Antibody Fv variants against a bacterial DUF2188 domain-containing protein

Target, the DUF2188 domain-containing protein (residues unprefixed): MPYYIYKIGPLNILSKQGQAESFKEAKAVANELRKQLDPKAGQAIKMIFAENELAAEDTLSQPREPDPSLAGDDY

Starting Fv (heavy chain H:, light chain L:, each numbered sequentially): VH: QVQLVQSGAEVKKPGASVKVSCKGSGYTFTNYLIHWVRQAPGQRLEWIGEISPHNDKTYYNQKFKGRVTLTVDISASTAYMELSSLRSEDTAVYYCARLEPTEDFYYMFSVWGQGTLVTVSS VL: DVVMTQSPLSLPVTPGEPASISCRSSQSVQSSETHTDLNWYLQKPGQSPQLLIYGASNRFSGVPDRFSGSGSGTDFTLKISRVEAEDVGVYYCMQDLYDPYTFGQGTKVEIK

Folding the sequences together gives this model.
Amino acid sequence: MPYYIYKIGPLNILSKQGQAESFKEAKAVANELRKQLDPKAGQAIKMIFAENELAAEDTLSQPREPDPSLAGDDY
Amino acid sequence: QVQLVQSGAEVKKPGASVKVSCKGSGYTFTNYLIHWVRQAPGQRLEWIGEISPHNDKTYYNQKFKGRVTLTVDISASTAYMELSSLRSEDTAVYYCARLEPTEDFYYMFSVWGQGTLVTVSS
Amino acid sequence: DVVMTQSPLSLPVTPGEPASISCRSSQSVQSSETHTDLNWYLQKPGQSPQLLIYGASNRFSGVPDRFSGSGSGTDFTLKISRVEAEDVGVYYCMQDLYDPYTFGQGTKVEIK
Repeated sequence: MPYYIYKIGPLNILSKQGQAESFKEAKAVANELRKQLDPKAGQAIKMIFAENELAAEDTLSQPREPDPSLAGDDY
Repeated sequence: QVQLVQSGAEVKKPGASVKVSCKGSGYTFTNYLIHWVRQAPGQRLEWIGEISPHNDKTYYNQKFKGRVTLTVDISASTAYMELSSLRSEDTAVYYCARLEPTEDFYYMFSVWGQGTLVTVSS
Repeated sequence: DVVMTQSPLSLPVTPGEPASISCRSSQSVQSSETHTDLNWYLQKPGQSPQLLIYGASNRFSGVPDRFSGSGSGTDFTLKISRVEAEDVGVYYCMQDLYDPYTFGQGTKVEIK
């Protein structure tokens, strides 16, 4: 499973920016993209470990986090 | 419950090697990186490196490259850190920590092992 | 390496009073206007570190609201609005923008 890198625009519109097989490489790409963002554009760069783009986009399309006290696969 | 359980304390002589284990439980081991951090007595925390159990990809703090080896055994849900050519300044508590996402997709060390004291003395 | 400098290094506090810890980085640890790679950990006596604050100002799940983080660029602050006995320990700031990841010297908070 790689790390996918997305740009998140207003209204949670997703644009794939890249992917990498390692966290370190993906983080370097994400950080470089963050330096290039227009501060007023309302955009963010997110990384996600996922099996494929569909799974990554599915997770990113909802702004939520599993509650650690209630989460399934984290216990 | 998500846990990381480390192997017990070790006493080593200078020049020896030590291998510390970190067993993950309560989660899918291959979905999360394991990082290693150490703390010498009375000193700040120091990042050693990371390993991805998914593909065995490793990255090391350059300070330790050539002396540290990070490995995983997926079938045992266990990560290992081996440090060679031990010196007295390697005396420290060694921690493993799981890298996990927050809801805003920051990646943080929110689950830590209990620590393993390694003492290097003649 | 990015040097993280904390002050004070020792902070005795009367219970119920506020505490403030400063952290300065040798270069900016802010990768964008909305993303800052500055984290705060607490190490209680005899325990492993625990995450308090990520992204300069976000409380990690389960962290009491008396803890708050602020700052940007190179200058950051952790505040405890009312120190309790359980808050004693060593507080570390940590940056994870640049390789290697680095921690501050620690600030020992203790009840006087």

Every structure and binding outcome here comes from computation, and none from measurement.

1. With the starting Fv as the template, what do H:Tyr107→Ala and L:His35→Tyr do together? They are predicted to destabilize the complex severely. In CDR-H3, H:Tyr107 lies against Tyr3, Phe23 and Met47 and hydrogen-bonds to the Met47 backbone, while L:His35 in CDR-L1 meets Arg34. The variant cannot be placed reliably. Alanine lacks both ring and hydroxyl, a plausible cause, though either mutation could contribute.

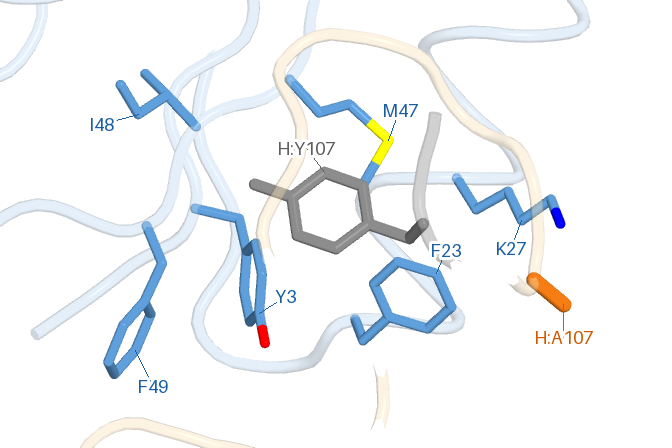
H:Tyr107→Ala overlaid on the template's pose near Tyr3, Phe23 and Met47, with the old side chain gray, the new orange and target residues blue. In every panel, a dashed line is a polar contact in that particular model; the discussion ignores those that don't recur across predictions.

2. How does H:Pro101→Arg fare with L:Asp96→Gln? The pair ranks far worse, and its pose is uncertain. H:Pro101 has no steady target contact but may shape CDR-H3. L:Asp96 in CDR-L3 holds Lys27 through a backbone hydrogen bond and a salt bridge, and neutral glutamine cannot supply the latter.

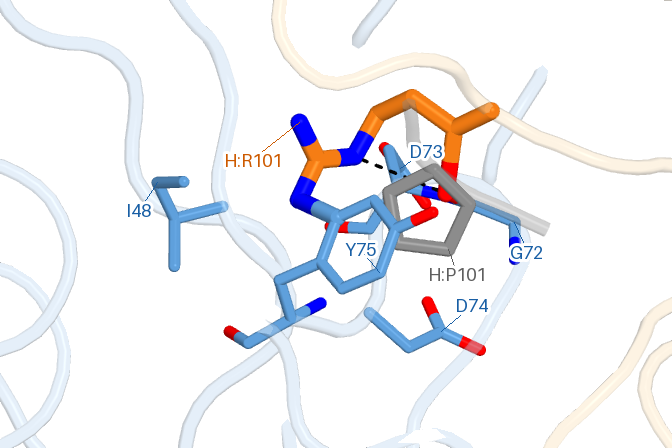
H:Pro101→Arg with Ile48, Asp73 and Asp74.

3. What follows from H:Leu33→Trp plus H:Tyr59→Lys? This variant comes out far behind in the prediction, with no dependable pose. H:Leu33 in CDR-H1 rests against Tyr3 and Phe23, and H:Tyr59 in CDR-H2 touches Lys24 and hydrogen-bonds to Ser22. Tryptophan may crowd the target's rings, or lysine may repel Lys24.

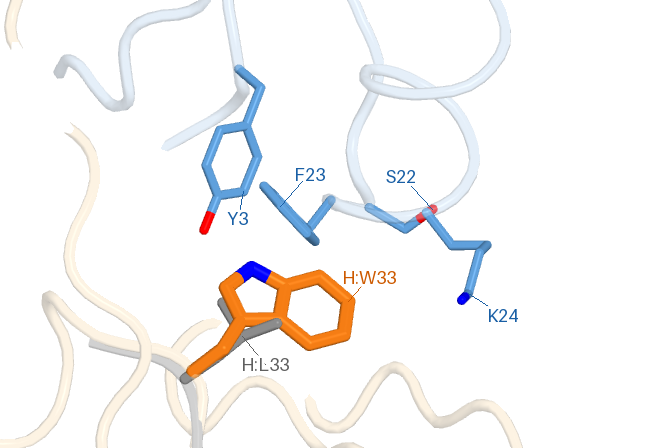
H:Leu33→Trp overlaid on the template's pose near Tyr3 and Phe23.

4. What does L:Ser32→Trp do alone? It is predicted to be very harmful. The small CDR-L1 serine sits against Arg34, and with tryptophan no clear binding arrangement emerges. There is probably too little room for an indole ring.

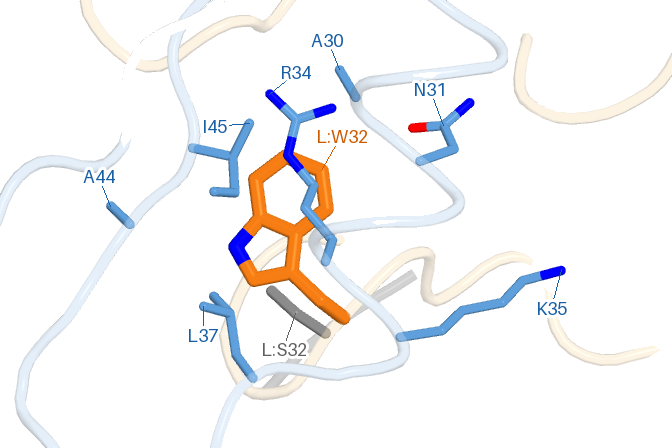
L:Ser32→Trp overlaid on the template's pose near Asn31, Arg34 and Lys35.

5. How do H:Thr28→Arg and H:Asn31→Lys in CDR-H1 compare with the template? They rank about level and are not kept. H:Arg28 forms a salt bridge with Asp73 where threonine had no lasting contact, and H:Lys31 grazes Phe49 and Gly72 instead of Met1 and Phe49. Elsewhere H:Glu103 reaches Pro66, while H:Tyr107 leaves Tyr3. The gains and the loss may cancel.

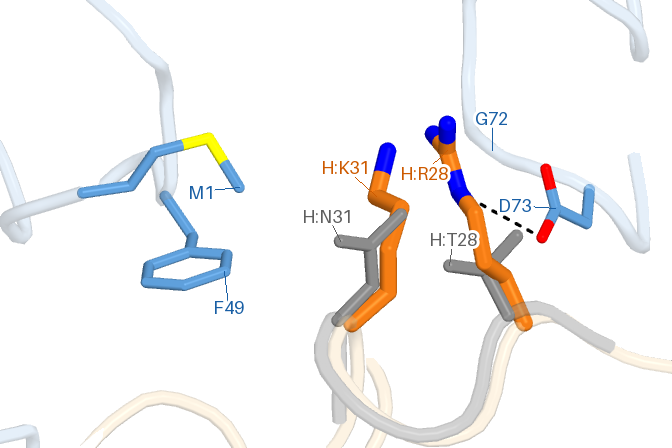
H:Asn31→Lys and H:Thr28→Arg with Met1, Phe49, Gly72 and Asp73.

6. What about H:Leu33→Arg? The variant is predicted to bind far worse. Leucine's contacts with Tyr3 and Phe23 give way to an unresolved pose, probably because a long, charged side chain is costly to bury against these aromatic rings.

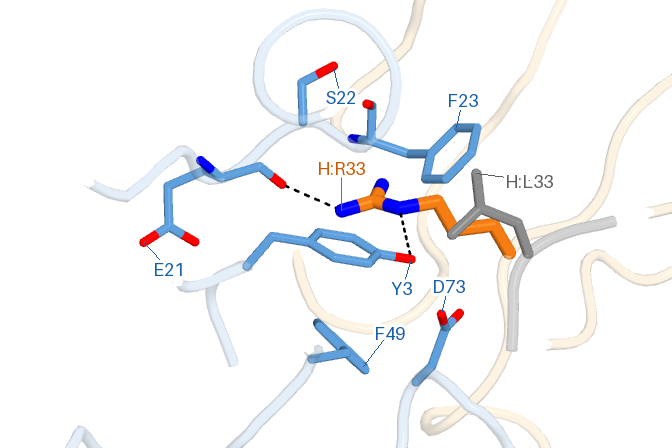
H:Leu33→Arg with Tyr3, Glu21, Phe23 and Phe49.

7. Where does H:Tyr27→Ile with L:Asp99→Tyr rank? It falls far behind in the prediction and has no trustworthy pose. H:Tyr27 in CDR-H1 only brushes Asp73, whereas L:Asp99 in CDR-L3 forms a salt bridge with Lys24. Losing that charge pair is a likely cost, although isoleucine could also disturb CDR-H1.

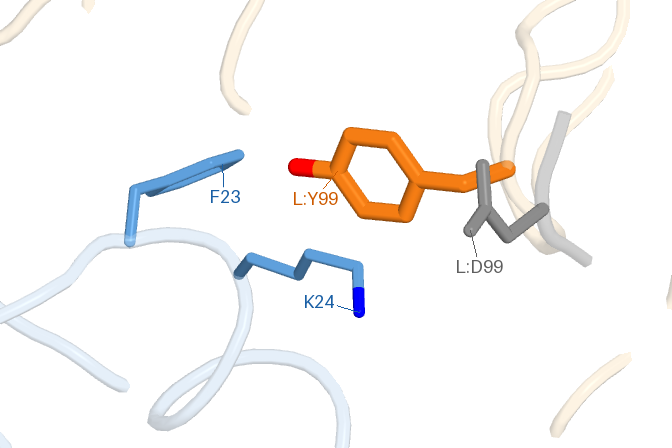
L:Asp99→Tyr with Phe23 and Lys24.

8. What is the effect of L:Thr34→Asp and L:Tyr101→Phe? Together they rank worse. In CDR-L1, L:Asp34 skims Ala44 where threonine skimmed Gln43. In CDR-L3, L:Phe101 presses on Phe23 and Lys24, which tyrosine only grazed. The binder shifts, bringing H:Leu33 to Phe49, H:His35 to Phe23 and H:Glu50 into a hydrogen bond with the Phe23 backbone. These added contacts do not explain the decline.

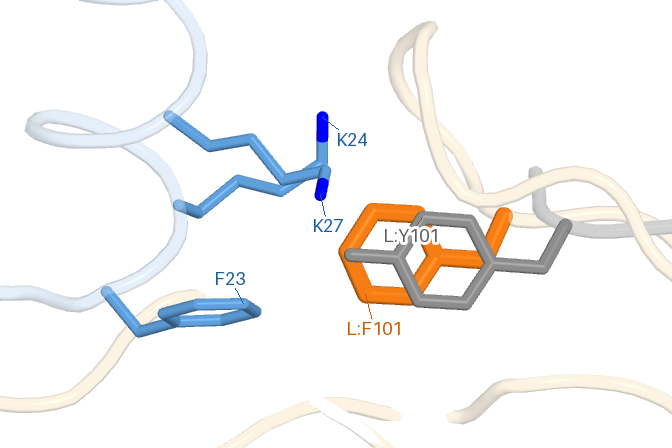
L:Tyr101→Phe with Phe23, Lys24 and Lys27.

9. How does the complex respond to L:Ser31→Asp? It is predicted to be strongly destabilized. The CDR-L1 serine touches Arg34 and shares a backbone-to-backbone hydrogen bond with Lys35, but the variant has no convincing placement. Despite those basic neighbors, a carboxylate may be too costly to strip of water here.

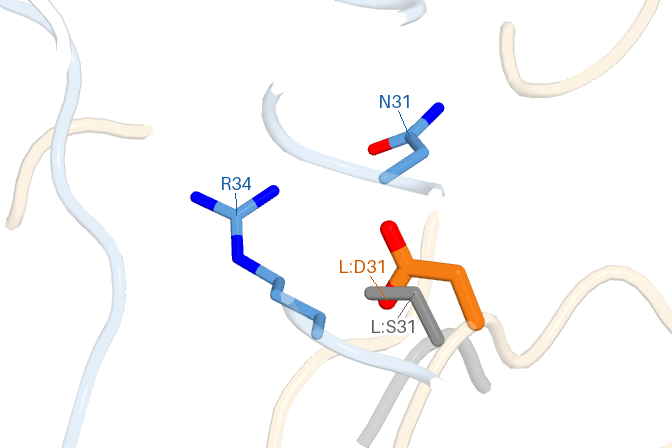
L:Ser31→Asp with Asn31 and Arg34.

10. What does H:Leu33→Ile change? It is predicted to be harmless but no better, so the template stays. Isoleucine keeps the Phe23 contact and gives up Tyr3, suggesting that a medium-sized aliphatic group against Phe23 is enough.

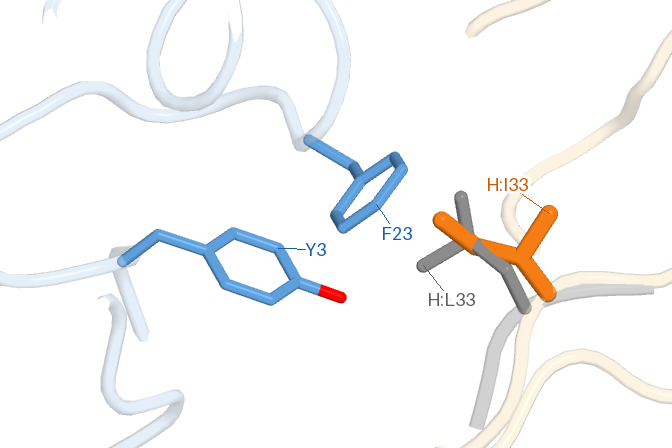
H:Leu33→Ile with Tyr3 and Phe23.

11. How does L:Ser31→Val fare? It comes out ahead in the prediction and becomes the template. Valine lies against Asn31 as well as Arg34, without serine's backbone hydrogen bond to Lys35. As the pose adjusts, H:Phe105 leaves Thr59 and L:Leu97 leaves Asn31. A compact nonpolar group seems to fit this helix well enough to outweigh those losses.

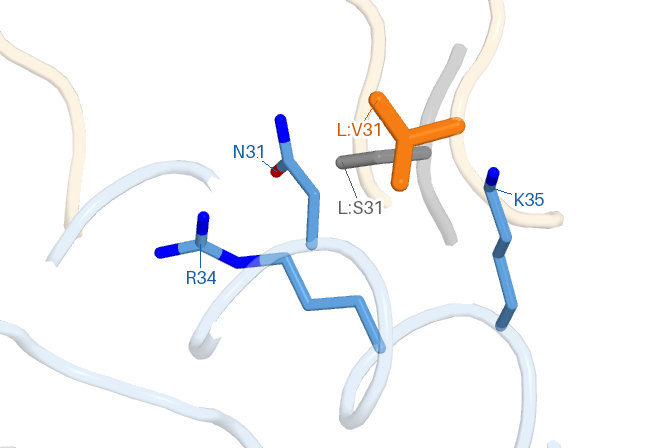
L:Ser31→Val with Asn31, Arg34 and Lys35.

12. What happens with H:Glu50→Tyr and L:Tyr101→Gln? The variant is predicted to bind worse. In the template, Lys24 has a salt bridge with H:Glu50 in CDR-H2 and a hydrogen bond with L:Tyr101. In the shifted pose, H:Tyr50 contacts Phe23 and Lys24 and hydrogen-bonds to the Lys24 backbone, but L:Gln101 scarcely reaches that lysine and H:Tyr59 loses its bond to Ser22. The new packing apparently cannot replace these polar links.

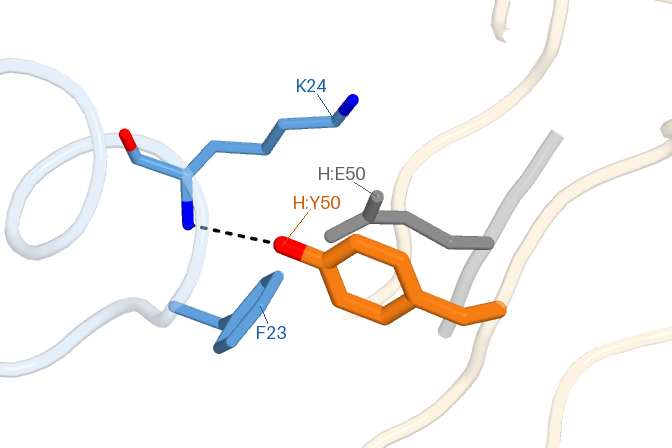
H:Glu50→Tyr with Phe23 and Lys24.

13. Where does H:Asn55→Arg in CDR-H2 leave the design? It ranks worse. A hydrogen bond to the Glu21 backbone is traded for a salt bridge with its side chain. A short, well-placed bond may be worth more than a charge pair between flexible partners.

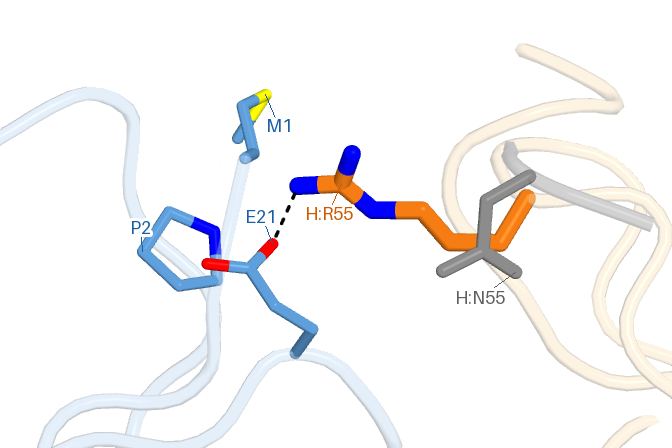
H:Asn55→Arg with Met1, Pro2 and Glu21.

14. What comes of L:Glu33→Pro in CDR-L1? The prediction is essentially unchanged, and the mutation is not kept. Proline touches Pro39 as glutamate does, and L:Val31 gains contact with Lys35. The negative charge appears dispensable here.

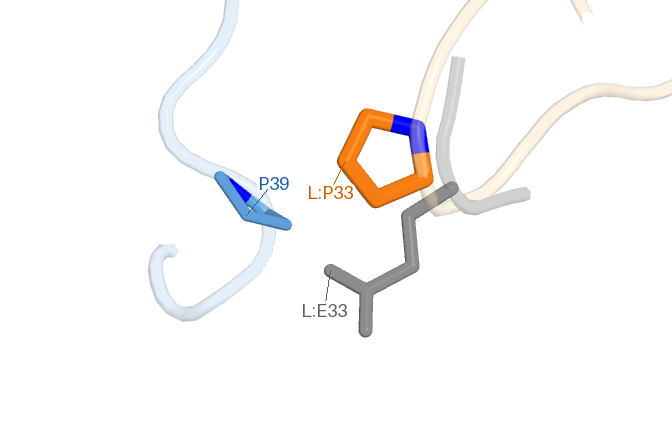
L:Glu33→Pro with Pro39.

15. What do H:Lys57→Ile and H:Phe109→Leu do together? They are predicted to stabilize the complex, and both enter the template. In CDR-H2, isoleucine settles against Ser22, which lysine hardly reached. The pose moves, and L:Val31 meets Lys35. Closer packing at Ser22 may help, but so might an indirect effect of H:Leu109 in CDR-H3, although neither it nor the phenylalanine steadily touches the target.

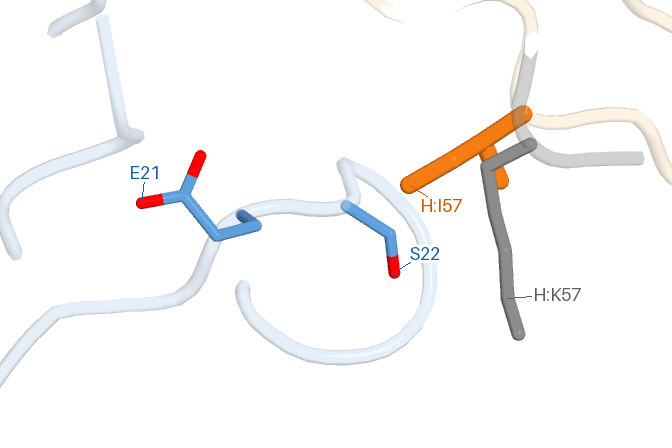
H:Lys57→Ile with Glu21 and Ser22.

16. How does H:Tyr107→Phe fare with L:Tyr101→Leu? The pair ranks far worse. H:Phe107 only brushes Phe23 and Lys27, losing tyrosine's packing and its bond to the Met47 backbone, while L:Leu101 loses the bond to Lys24. The binder repositions, separating H:Glu50 from Lys24 and L:Glu33 from Pro39. New links from H:Glu103 to Met47 and from H:Asp104 to Arg34 and Lys46 apparently fail to compensate. One or both tyrosine hydroxyls may anchor the pose.

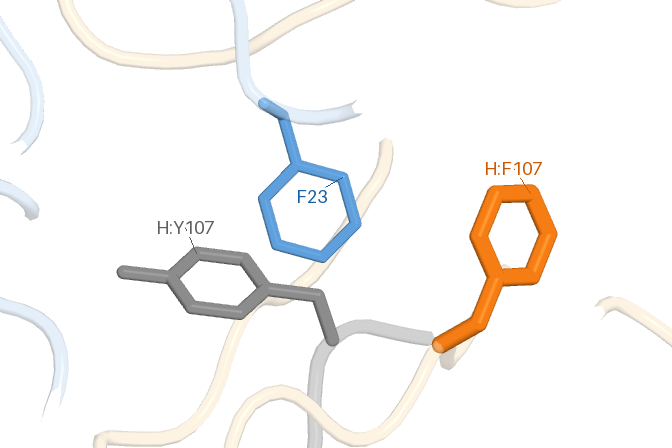
H:Tyr107→Phe near Phe23, with the template overlaid on the variant's pose.

The best design, from trial 15, carries L:Ser31→Val, H:Lys57→Ile and H:Phe109→Leu. It has a confidently modelled interface and is predicted to bind far better than the start.

Its sequence: VH: QVQLVQSGAEVKKPGASVKVSCKGSGYTFTNYLIHWVRQAPGQRLEWIGEISPHNDITYYNQKFKGRVTLTVDISASTAYMELSSLRSEDTAVYYCARLEPTEDFYYMLSVWGQGTLVTVSS VL: DVVMTQSPLSLPVTPGEPASISCRSSQSVQVSETHTDLNWYLQKPGQSPQLLIYGASNRFSGVPDRFSGSGSGTDFTLKISRVEAEDVGVYYCMQDLYDPYTFGQGTKVEIK

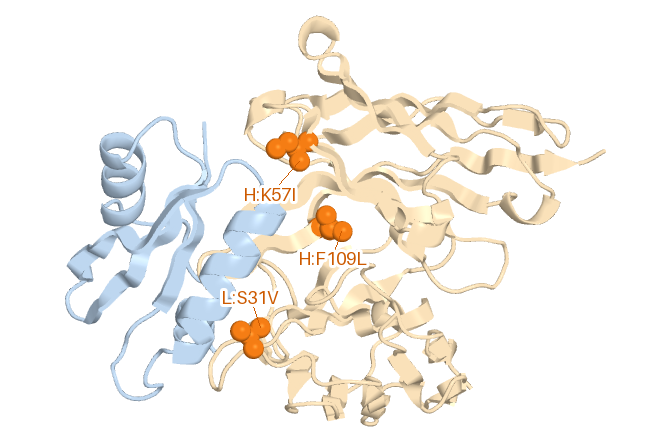
The whole final complex, with the target pale blue, the binder pale orange and side chains that differ from the start as orange spheres.

Against this target, the predictions favor a hydrophobic center with polar anchors around it. Phe23 is covered by H:Leu99, by leucine or isoleucine at H:33, and by H:Tyr107, which also bonds to the Met47 backbone. Acidic side chains meet the lysines: L:Asp37 and L:Asp96 at Lys27, and H:Glu50 and L:Asp99 at Lys24, supported by L:Tyr101. Compact residues, L:Val31 and L:Ser32, suit the helix around Arg34, while H:Asn55 suits the Glu21 backbone and H:Ile57 and H:Tyr59 flank Ser22.

The predictions disfavor arginine at H:33 or H:55, aspartate at L:31 and tryptophan at L:32. They also argue against replacing the hydrogen-bonding tyrosines or the acids facing the lysines, even when new contacts appear, though that evidence comes only from paired mutations.